# Design review: a minibinder against L,D-transpeptidase

The target was an L,D-transpeptidase from the Rhizobium/Agrobacterium group.

Target sequence: MKNLRILTVLSVLFVAGAAQAAGHPVRWVGDQAPGTIVILTEARRLYHVQDDGTAMSYPIAVGKEGAQWKGTTSVVRKAKWPDWRPTPSMRAKDASLPQIVPGGPGNPLGARALYLDQGLLRIHGNNKDSSIGKAASSGCFRMFNEDVEELYGVVQPGTVVIVGD

Starting binder sequence: SVIELAKQLIEFLESFREYYEDKGNKEKAEIAKRAINRLKSYMKSGNEEELEKLAEKVRKAYVYASDDDEFISYLKSLQ

The predicted pose of the binder on its target:
Amino acid sequence: MKNLRILTVLSVLFVAGAAQAAGHPVRWVGDQAPGTIVILTEARRLYHVQDDGTAMSYPIAVGKEGAQWKGTTSVVRKAKWPDWRPTPSMRAKDASLPQIVPGGPGNPLGARALYLDQGLLRIHGNNKDSSIGKAASSGCFRMFNEDVEELYGVVQPGTVVIVGD
Amino acid sequence: SVIELAKQLIEFLESFREYYEDKGNKEKAEIAKRAINRLKSYMKSGNEEELEKLAEKVRKAYVYASDDDEFISYLKSLQ
């Protein structure tokens, strides 16, 4: 299978029509195994490496400067519409926050969560699209809900996650 | 750092304890309280090795558990 130009053209053509925040394939020249998730915090993008020389590229929110972890970890668990528990510190600053926000449109975790085996980091959805593409979080990785739903459907526990610049 | 992780875990555990105290579930609240007290004790005494071991076990309980009952079960096994 050495007709790389044909595969490249077809990959680009299939993604070029997606004009919005949804994921799209890009040429991937890295040496990561298919199925690997690569997060580049300076680019504010998540790449899901495919087996055809491409990666699915998604815009993400990343941690603010000083709140970014770099290294290699893995996905350990997945959840649909997770509950969110504001911390005591958050509730002290905003008394309107309940002890639990159930899964749903008002929940800052959004539609899905992928739990990482590093600290308390997650890749998750959102309830405020304007943060996507920014270094705006306290350390977690936020995606558009449609994007994290797509990623959730194809990512398994044990998936390697590499976080770099 | 292990100190930053321990502080994050204590914040989560306090939220968990408060919720179940308000619900009248003394067992879940007490299990969370014991974990909080052990983490704070190692932080106060400067026992970094034991703090790291406990914080990592609590972290894994949180990350791997799919619900509160499973989380409590993991925490209970540490006590």
């Amino acid at each position: 299978m050495k007709n790389l130009r044909i595969l490249t053209v077809l990959s680009v053509l299939f993604v070029a029509g997606a004009a919005q925040a949804a994921g799209h394939p890009v040429r991937w020249v890295g040496d990561q195994a298919p199925g690997t998730i690569v997060i580049l915090t300076e680019a504010r993008r998540l790449y899901h490496v495919q087996d055809d020389g491409t990666a699915m590229s998604y815009p993400i929110a990343v941690g603010k400067e000083g709140a970014q972890w770099k290294g290699t970890t893995s996905v350990v668990r997945k959840a649909k519409w997770p509950d969110w528990r504001p911390t005591p510190s958050m509730r002290a600053k905003d008394a309107s926050l309940p002890q639990i926000v159930p899964g749903g449109p008002g929940n800052p975790l959004g539609a899905r969560a992928l739990y990482l085996d590093q600290g308390l980091l997650r890749i998750h959805g959102n309830n405020k699209d304007s943060s996507i593409g920014k270094a705006a979080s306290s350390g977690c990785f936020r995606m558009f809900n449609e994007d994290v739903e797509e990623l959730y459907g194809v990512v398994q526990p044990g998936t390697v996650v590499i976080v770099g610049d | 750092s292990v100190i930053e992780l321990a502080k994050q875990l204590i914040e989560f555990l306090e939220s968990f304890r408060e919720y179940y105290e308000d619900k009248g579930n003394k067992e879940k609240a007490e299990i969370a309280k014991r974990a909080i007290n052990r983490l704070k004790s190692y932080m106060k005494s400067g026992n970094e090795e034991e703090l790291e071991k406990l914080a990592e076990k609590v972290r894994k309980a949180y990350v791997y558990a799919s619900d509160d009952d499973e989380f409590i079960s993991y925490l209970k096994s540490l006590q």

All structures and binding outcomes here were predicted by computation, and none was measured.

## Step 1: V63I

With V63I, the binder was predicted to hold the target more loosely than the incumbent, at this point the starting design. In binder helix 3, both valine and isoleucine rested against target V76 and made a backbone hydrogen bond to target R77. The extra carbon brought no new interaction, and the unchanged contacts did not explain the loss. Valine stayed.

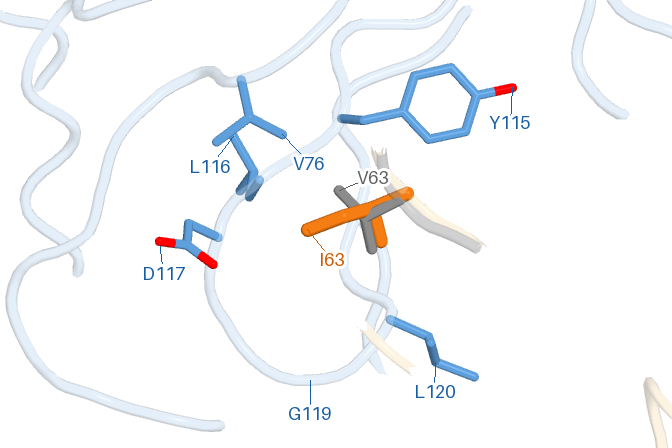
V63I, with the old side chain in gray, the new one in orange, and target residues including V76, Y115 and L120 in blue. Each close-up shows one of several predicted models, with close polar atoms joined by dashes; the text counts only contacts that most of the models share.

## Step 2: R59H

Predicted binding deteriorated sharply after R59H. The arginine, in binder helix 3, had formed a salt bridge with target D117 while touching target G119 and hydrogen bonding to its backbone. Histidine contacted both residues and bonded to their backbones, but this shorter, mostly neutral side chain made no salt bridge, which probably accounted for much of the drop. Elsewhere, binder Q8 gained contact with target L120, and binder E11 lost its bond to the backbone of target S89. The mutation was discarded.

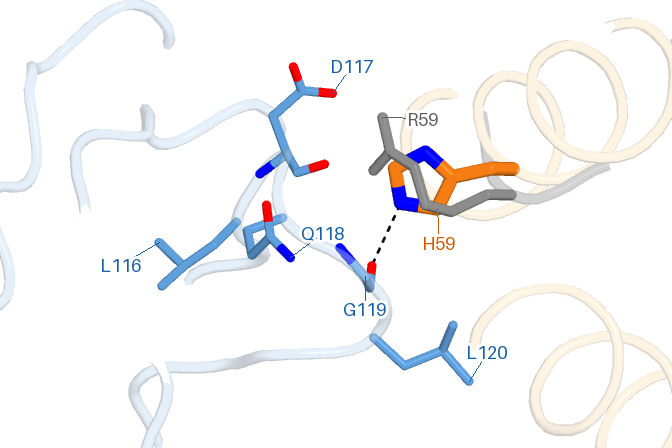
R59H beside target residues L116 to L120.

## Step 3: Y19W

Y19W seemed to leave computed affinity about where it was. From binder helix 1, either aromatic ring lay against target Q99 and I100. The larger indole found no additional partner, suggesting that tyrosine already covered the useful part of this surface. The incumbent kept Y19.

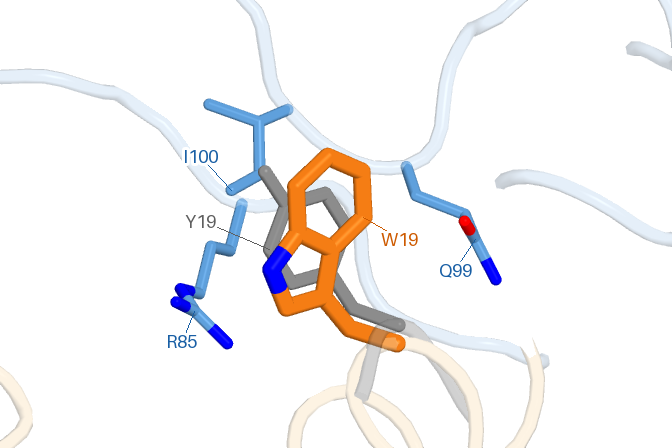
Y19W with target R85, Q99 and I100.

## Step 4: D68M

With D68M, modelled binding went down steeply. The aspartate in binder helix 4 had made a salt bridge with target R85, a pairing that uncharged methionine cannot provide. The variant could not be placed reliably on the target, so the missing charge was a plausible cause, but there were no dependable new contacts to examine. D68 was retained.

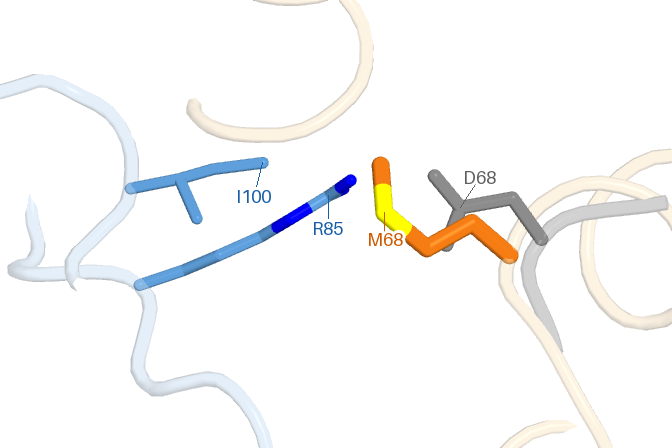
D68M laid onto the earlier design's pose, with target R85 and I100.

## Step 5: S66Q

The S66Q variant was expected to bind about as well as the incumbent. In the binder loop after helix 3, serine had only grazed target R77, whereas the longer glutamine settled against it. The added contact brought no clear benefit, perhaps because ordering a flexible side chain offset the gain. Serine remained.

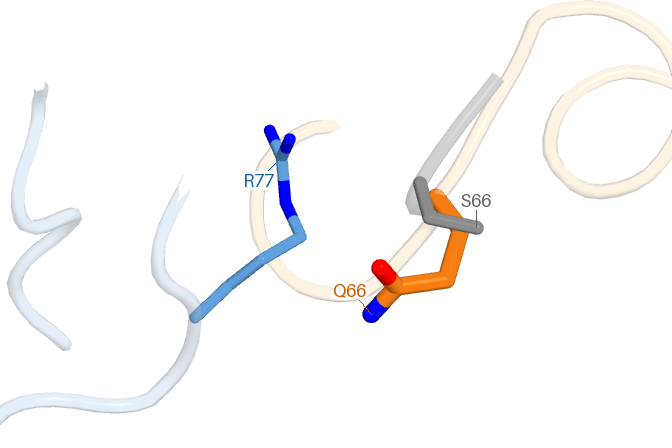
S66Q next to target R77.

## Step 6: Y20D

When the binder carried Y20D, its predicted affinity held roughly steady. The helix 1 tyrosine had made only marginal contact with target R85, and aspartate had no consistent partner, although binder Y62 gained a backbone hydrogen bond to target R77. Placing an acid in the neighborhood of an arginine was evidently not enough to create a salt bridge. The mutation was not adopted.

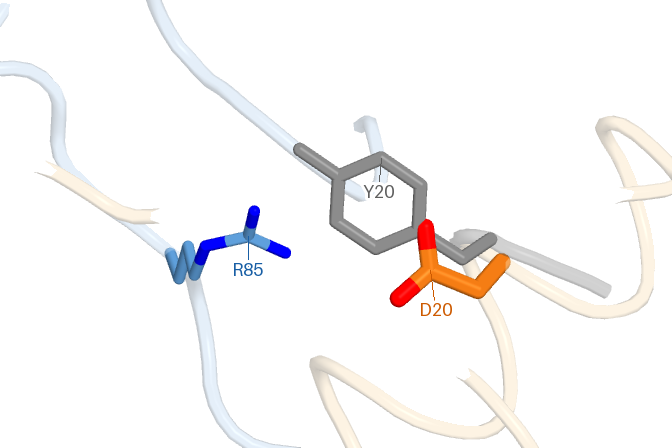
Y20D with target R85.

## Step 7: Q8E

Q8E gave a binder predicted to be on par with the incumbent. Both glutamine and glutamate merely brushed target L120 from binder helix 1, while binder F12 gained contact with target R85 in the variant. Position 8 appeared peripheral enough to accept a charge without much consequence. Q8 stayed.

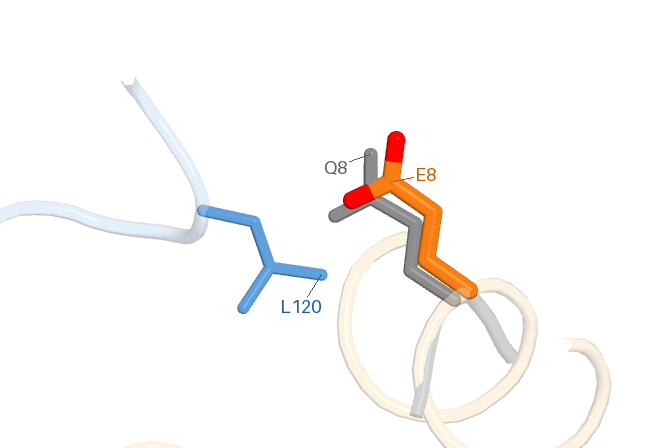
Q8E near target L120.

## Step 8: S15A

Computed binding improved after S15A. The serine in binder helix 1 had hydrogen bonded to the backbone of target P86, and alanine gave up that bond to sit against target R85. Alanine favors helices and has no hydroxyl to strip of water on binding, and either property may have outweighed the lost bond. The S15A design became the incumbent.

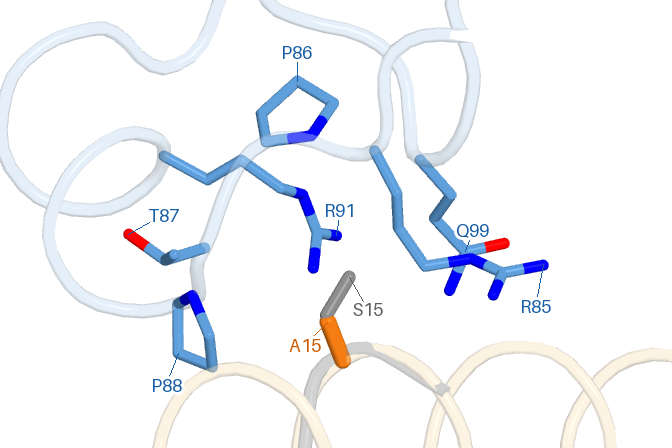
S15A with target R85 to P88, R91 and Q99.

## Step 9: D68E

D68E appeared to leave predicted affinity lower than that of the new incumbent. Glutamate preserved the salt bridge from binder helix 4 to target R85, but binder A15 lost its contact with that arginine. Meanwhile, binder Y62 and Y64 gained hydrogen bonds to target R77 and D117, respectively, and binder V63 gained contact with target V76.

The longer acid may have shifted the fit around R85. Taken with D68M, this suggested that both charge and length mattered at position 68, and aspartate was kept.

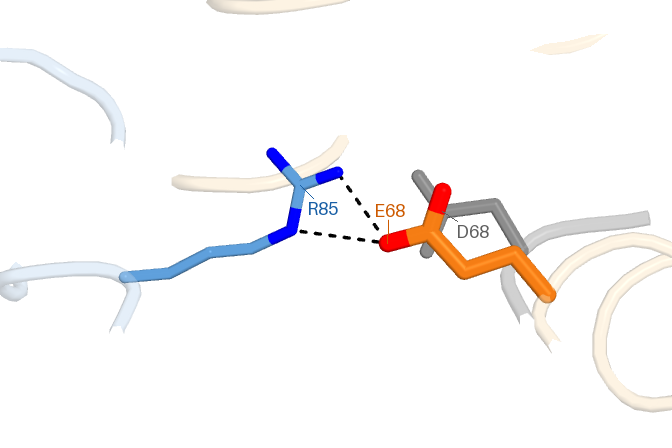
D68E beside target R85.

## Step 10: L9F

Under L9F, predicted binding fell a long way. The leucine in binder helix 1 had made a hydrophobic contact with target L120, and no trustworthy arrangement of the complex emerged for the variant. Phenylalanine is also hydrophobic, so its larger, rigid ring may have been a poor fit against the target or within the binder itself. L9 was retained.

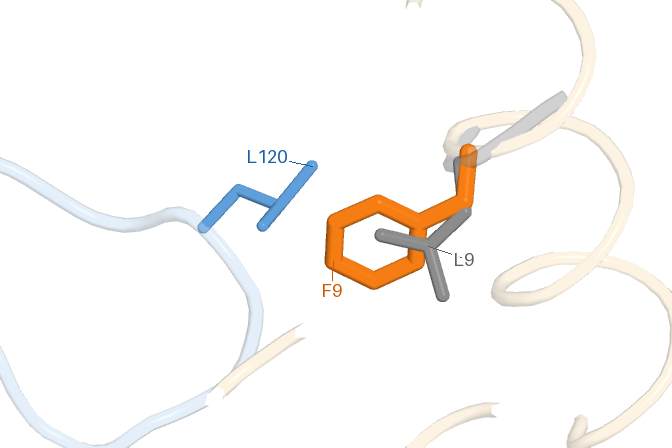
L9F laid onto the earlier design's pose, with target L120.

## Step 11: R59H

The R59H variant, now built on S15A, was expected to bind far less tightly than the incumbent. Histidine again replaced the helix 3 salt bridge to target D117 with packing and hydrogen bonds to the backbones of target D117 and G119. Binder V63 also gained contact with target V76. A large loss in both backgrounds strengthened the inference that these neutral contacts could not substitute for the charge pair. Arginine stayed.

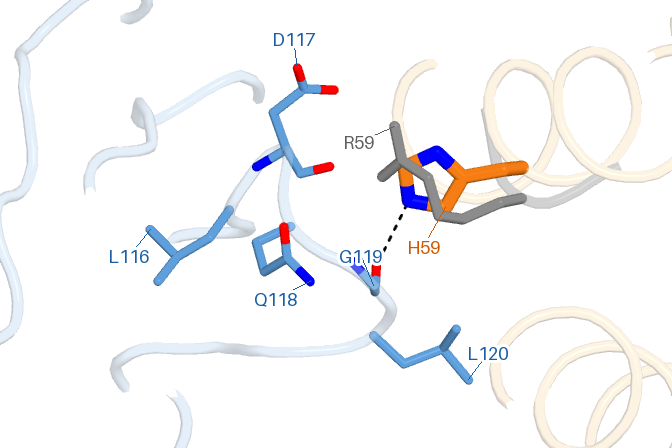
R59H with target D117, G119 and their neighbors.

## Step 12: L5K

Once the binder carried L5K, its modelled affinity dropped heavily. The leucine, early in binder helix 1, had only skimmed target G119 and L120, and lysine kept no stable contact with the target. So small a change in contacts did not explain so large an effect. Leucine may have supported the binder's own helix packing, or a charge may have been unwelcome near target L120. The mutation was rejected.

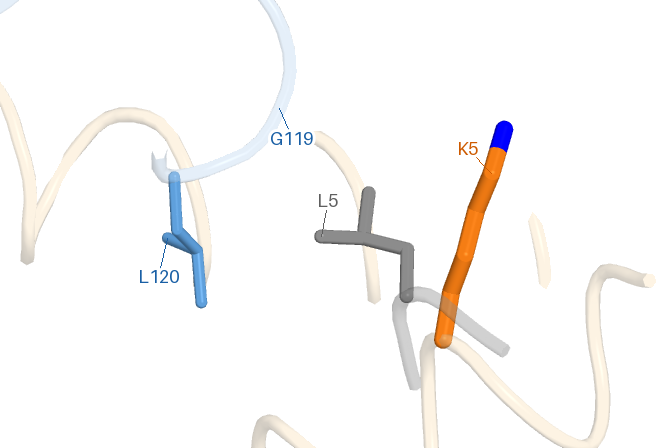
L5K with target G119 and L120.

## Step 13: A65Y

A65Y produced a binder predicted to be looser than the incumbent. In the binder loop after helix 3, alanine had made a backbone hydrogen bond to target R77, but tyrosine lost it and scarcely reached that residue. Binder V63 and S66 gained contacts with target V76 and R77, respectively. The bulky ring probably moved the loop, showing how a side chain can disturb a bond made by the main chain. A65 remained.

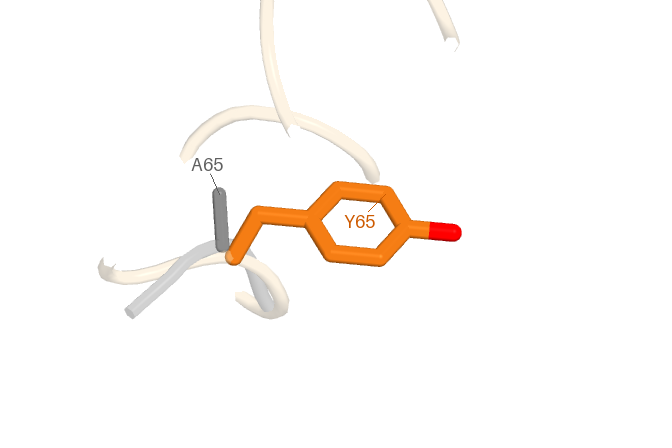
A65Y, with no target residue close enough to be drawn.

## Step 14: E14V

Predicted binding remained comparable after E14V. Glutamate in binder helix 1 had lightly touched target P88, and valine fitted more closely against its nonpolar ring. Binder E11 also gained contact with that proline, and binder F12 with target R85. Valine's weaker preference for helices might have cancelled the added packing. The incumbent kept E14.

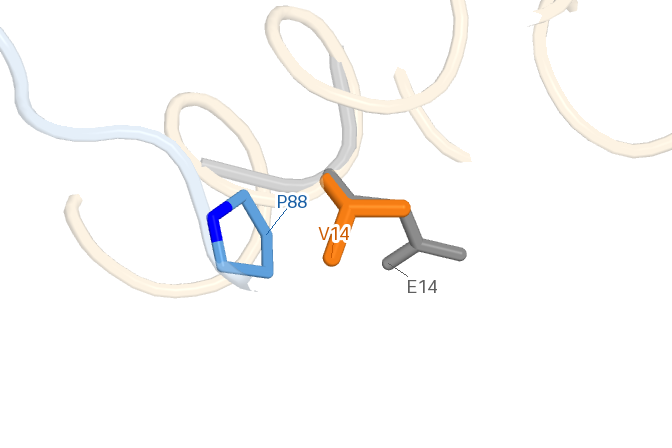
E14V next to target P88.

## Step 15: V63W

V63W seemed to leave computed affinity higher. In the incumbent, this helix 3 valine had offered just its backbone hydrogen bond to target R77. Tryptophan kept that bond, spread across target Y115, L120, L121 and R122, and hydrogen bonded to the backbones of target L116 and L121. Elsewhere, binder F12 and A15 gained contacts with target R85 and P88, respectively, and binder Y64 formed a hydrogen bond to target D117.

The broad indole, with its polar NH, apparently suited a site that combined nonpolar surface with accessible backbone, one that neither valine nor isoleucine had engaged. V63W joined S15A in the incumbent.

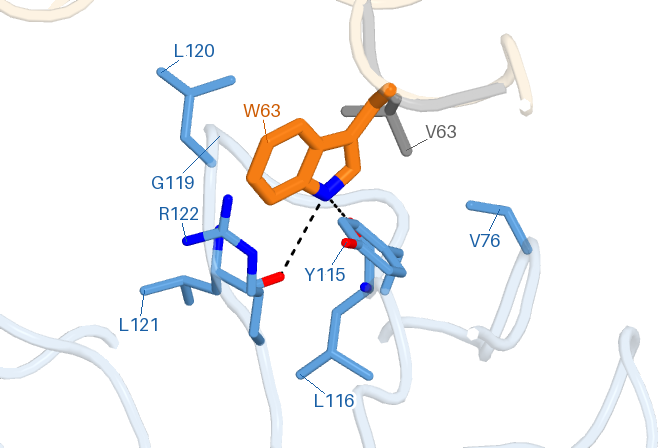
V63W among target V76, Y115, L116 and G119 to R122.

## Step 16: W63T

With W63T, predicted binding went down. Threonine retained the backbone bond from binder helix 3 to target R77 but lost the interactions with target Y115, L116 and L120 to R122. Binder F12 exchanged target R85 for L120, and contact with target P88 passed from binder A15 to E14. Like valine and isoleucine, this beta-branched residue probably lacked the reach and flat face of tryptophan. W63 was kept.

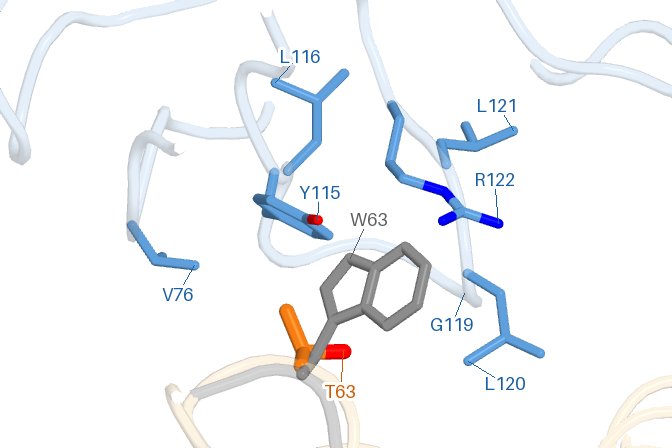
W63T among target V76, Y115, L116 and G119 to R122.

## The final design and what the target favors

The best design carried S15A and V63W. It was predicted to bind better than the starting design, and its interface was modelled with confidence.

Final binder sequence: SVIELAKQLIEFLEAFREYYEDKGNKEKAEIAKRAINRLKSYMKSGNEEELEKLAEKVRKAYWYASDDDEFISYLKSLQ

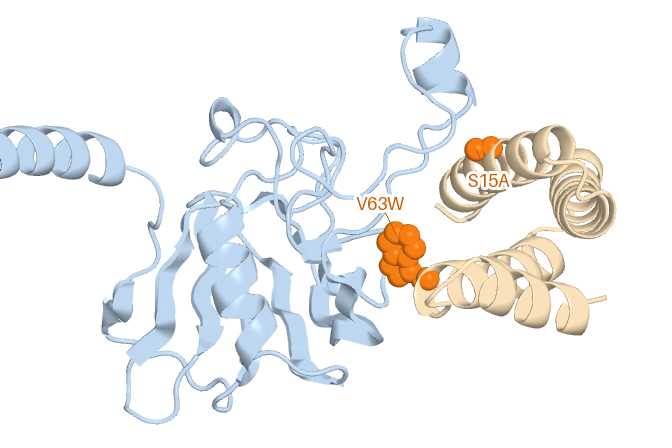
The whole final complex, with the target in pale blue, the binder in pale orange and the side chains that differ from the start as orange spheres.

The predictions favored a nonpolar cluster around target L120, built from binder L9, Y62 and W63, with the tryptophan extending to the target strands that carry Y115 and R122. They also favored arginine at binder position 59 for target D117, aspartate at 68 for target R85, and alanine over serine at 15, against target R85 and P88. Alanine at binder position 65 preserved a backbone bond to target R77, and leucine was strongly preferred to lysine at 5 despite its slight contact.

Along binder helix 1, E11 hydrogen bonded to target T87 and S89, E18 paired with target R91, and D22 bonded to target Q99, though none of these was varied. Binder E56 sat near the like charge of target D117 and was also untested. Either tyrosine or tryptophan served at binder position 19, and the mutations tried at 8, 14, 20 and 66 made little predicted difference.

The predictions argued against removing the salt bridge at binder position 59 or 68, lengthening the acid at 68, putting phenylalanine at 9 or tyrosine at 65, introducing lysine at 5, and using a beta-branched side chain in place of tryptophan at 63.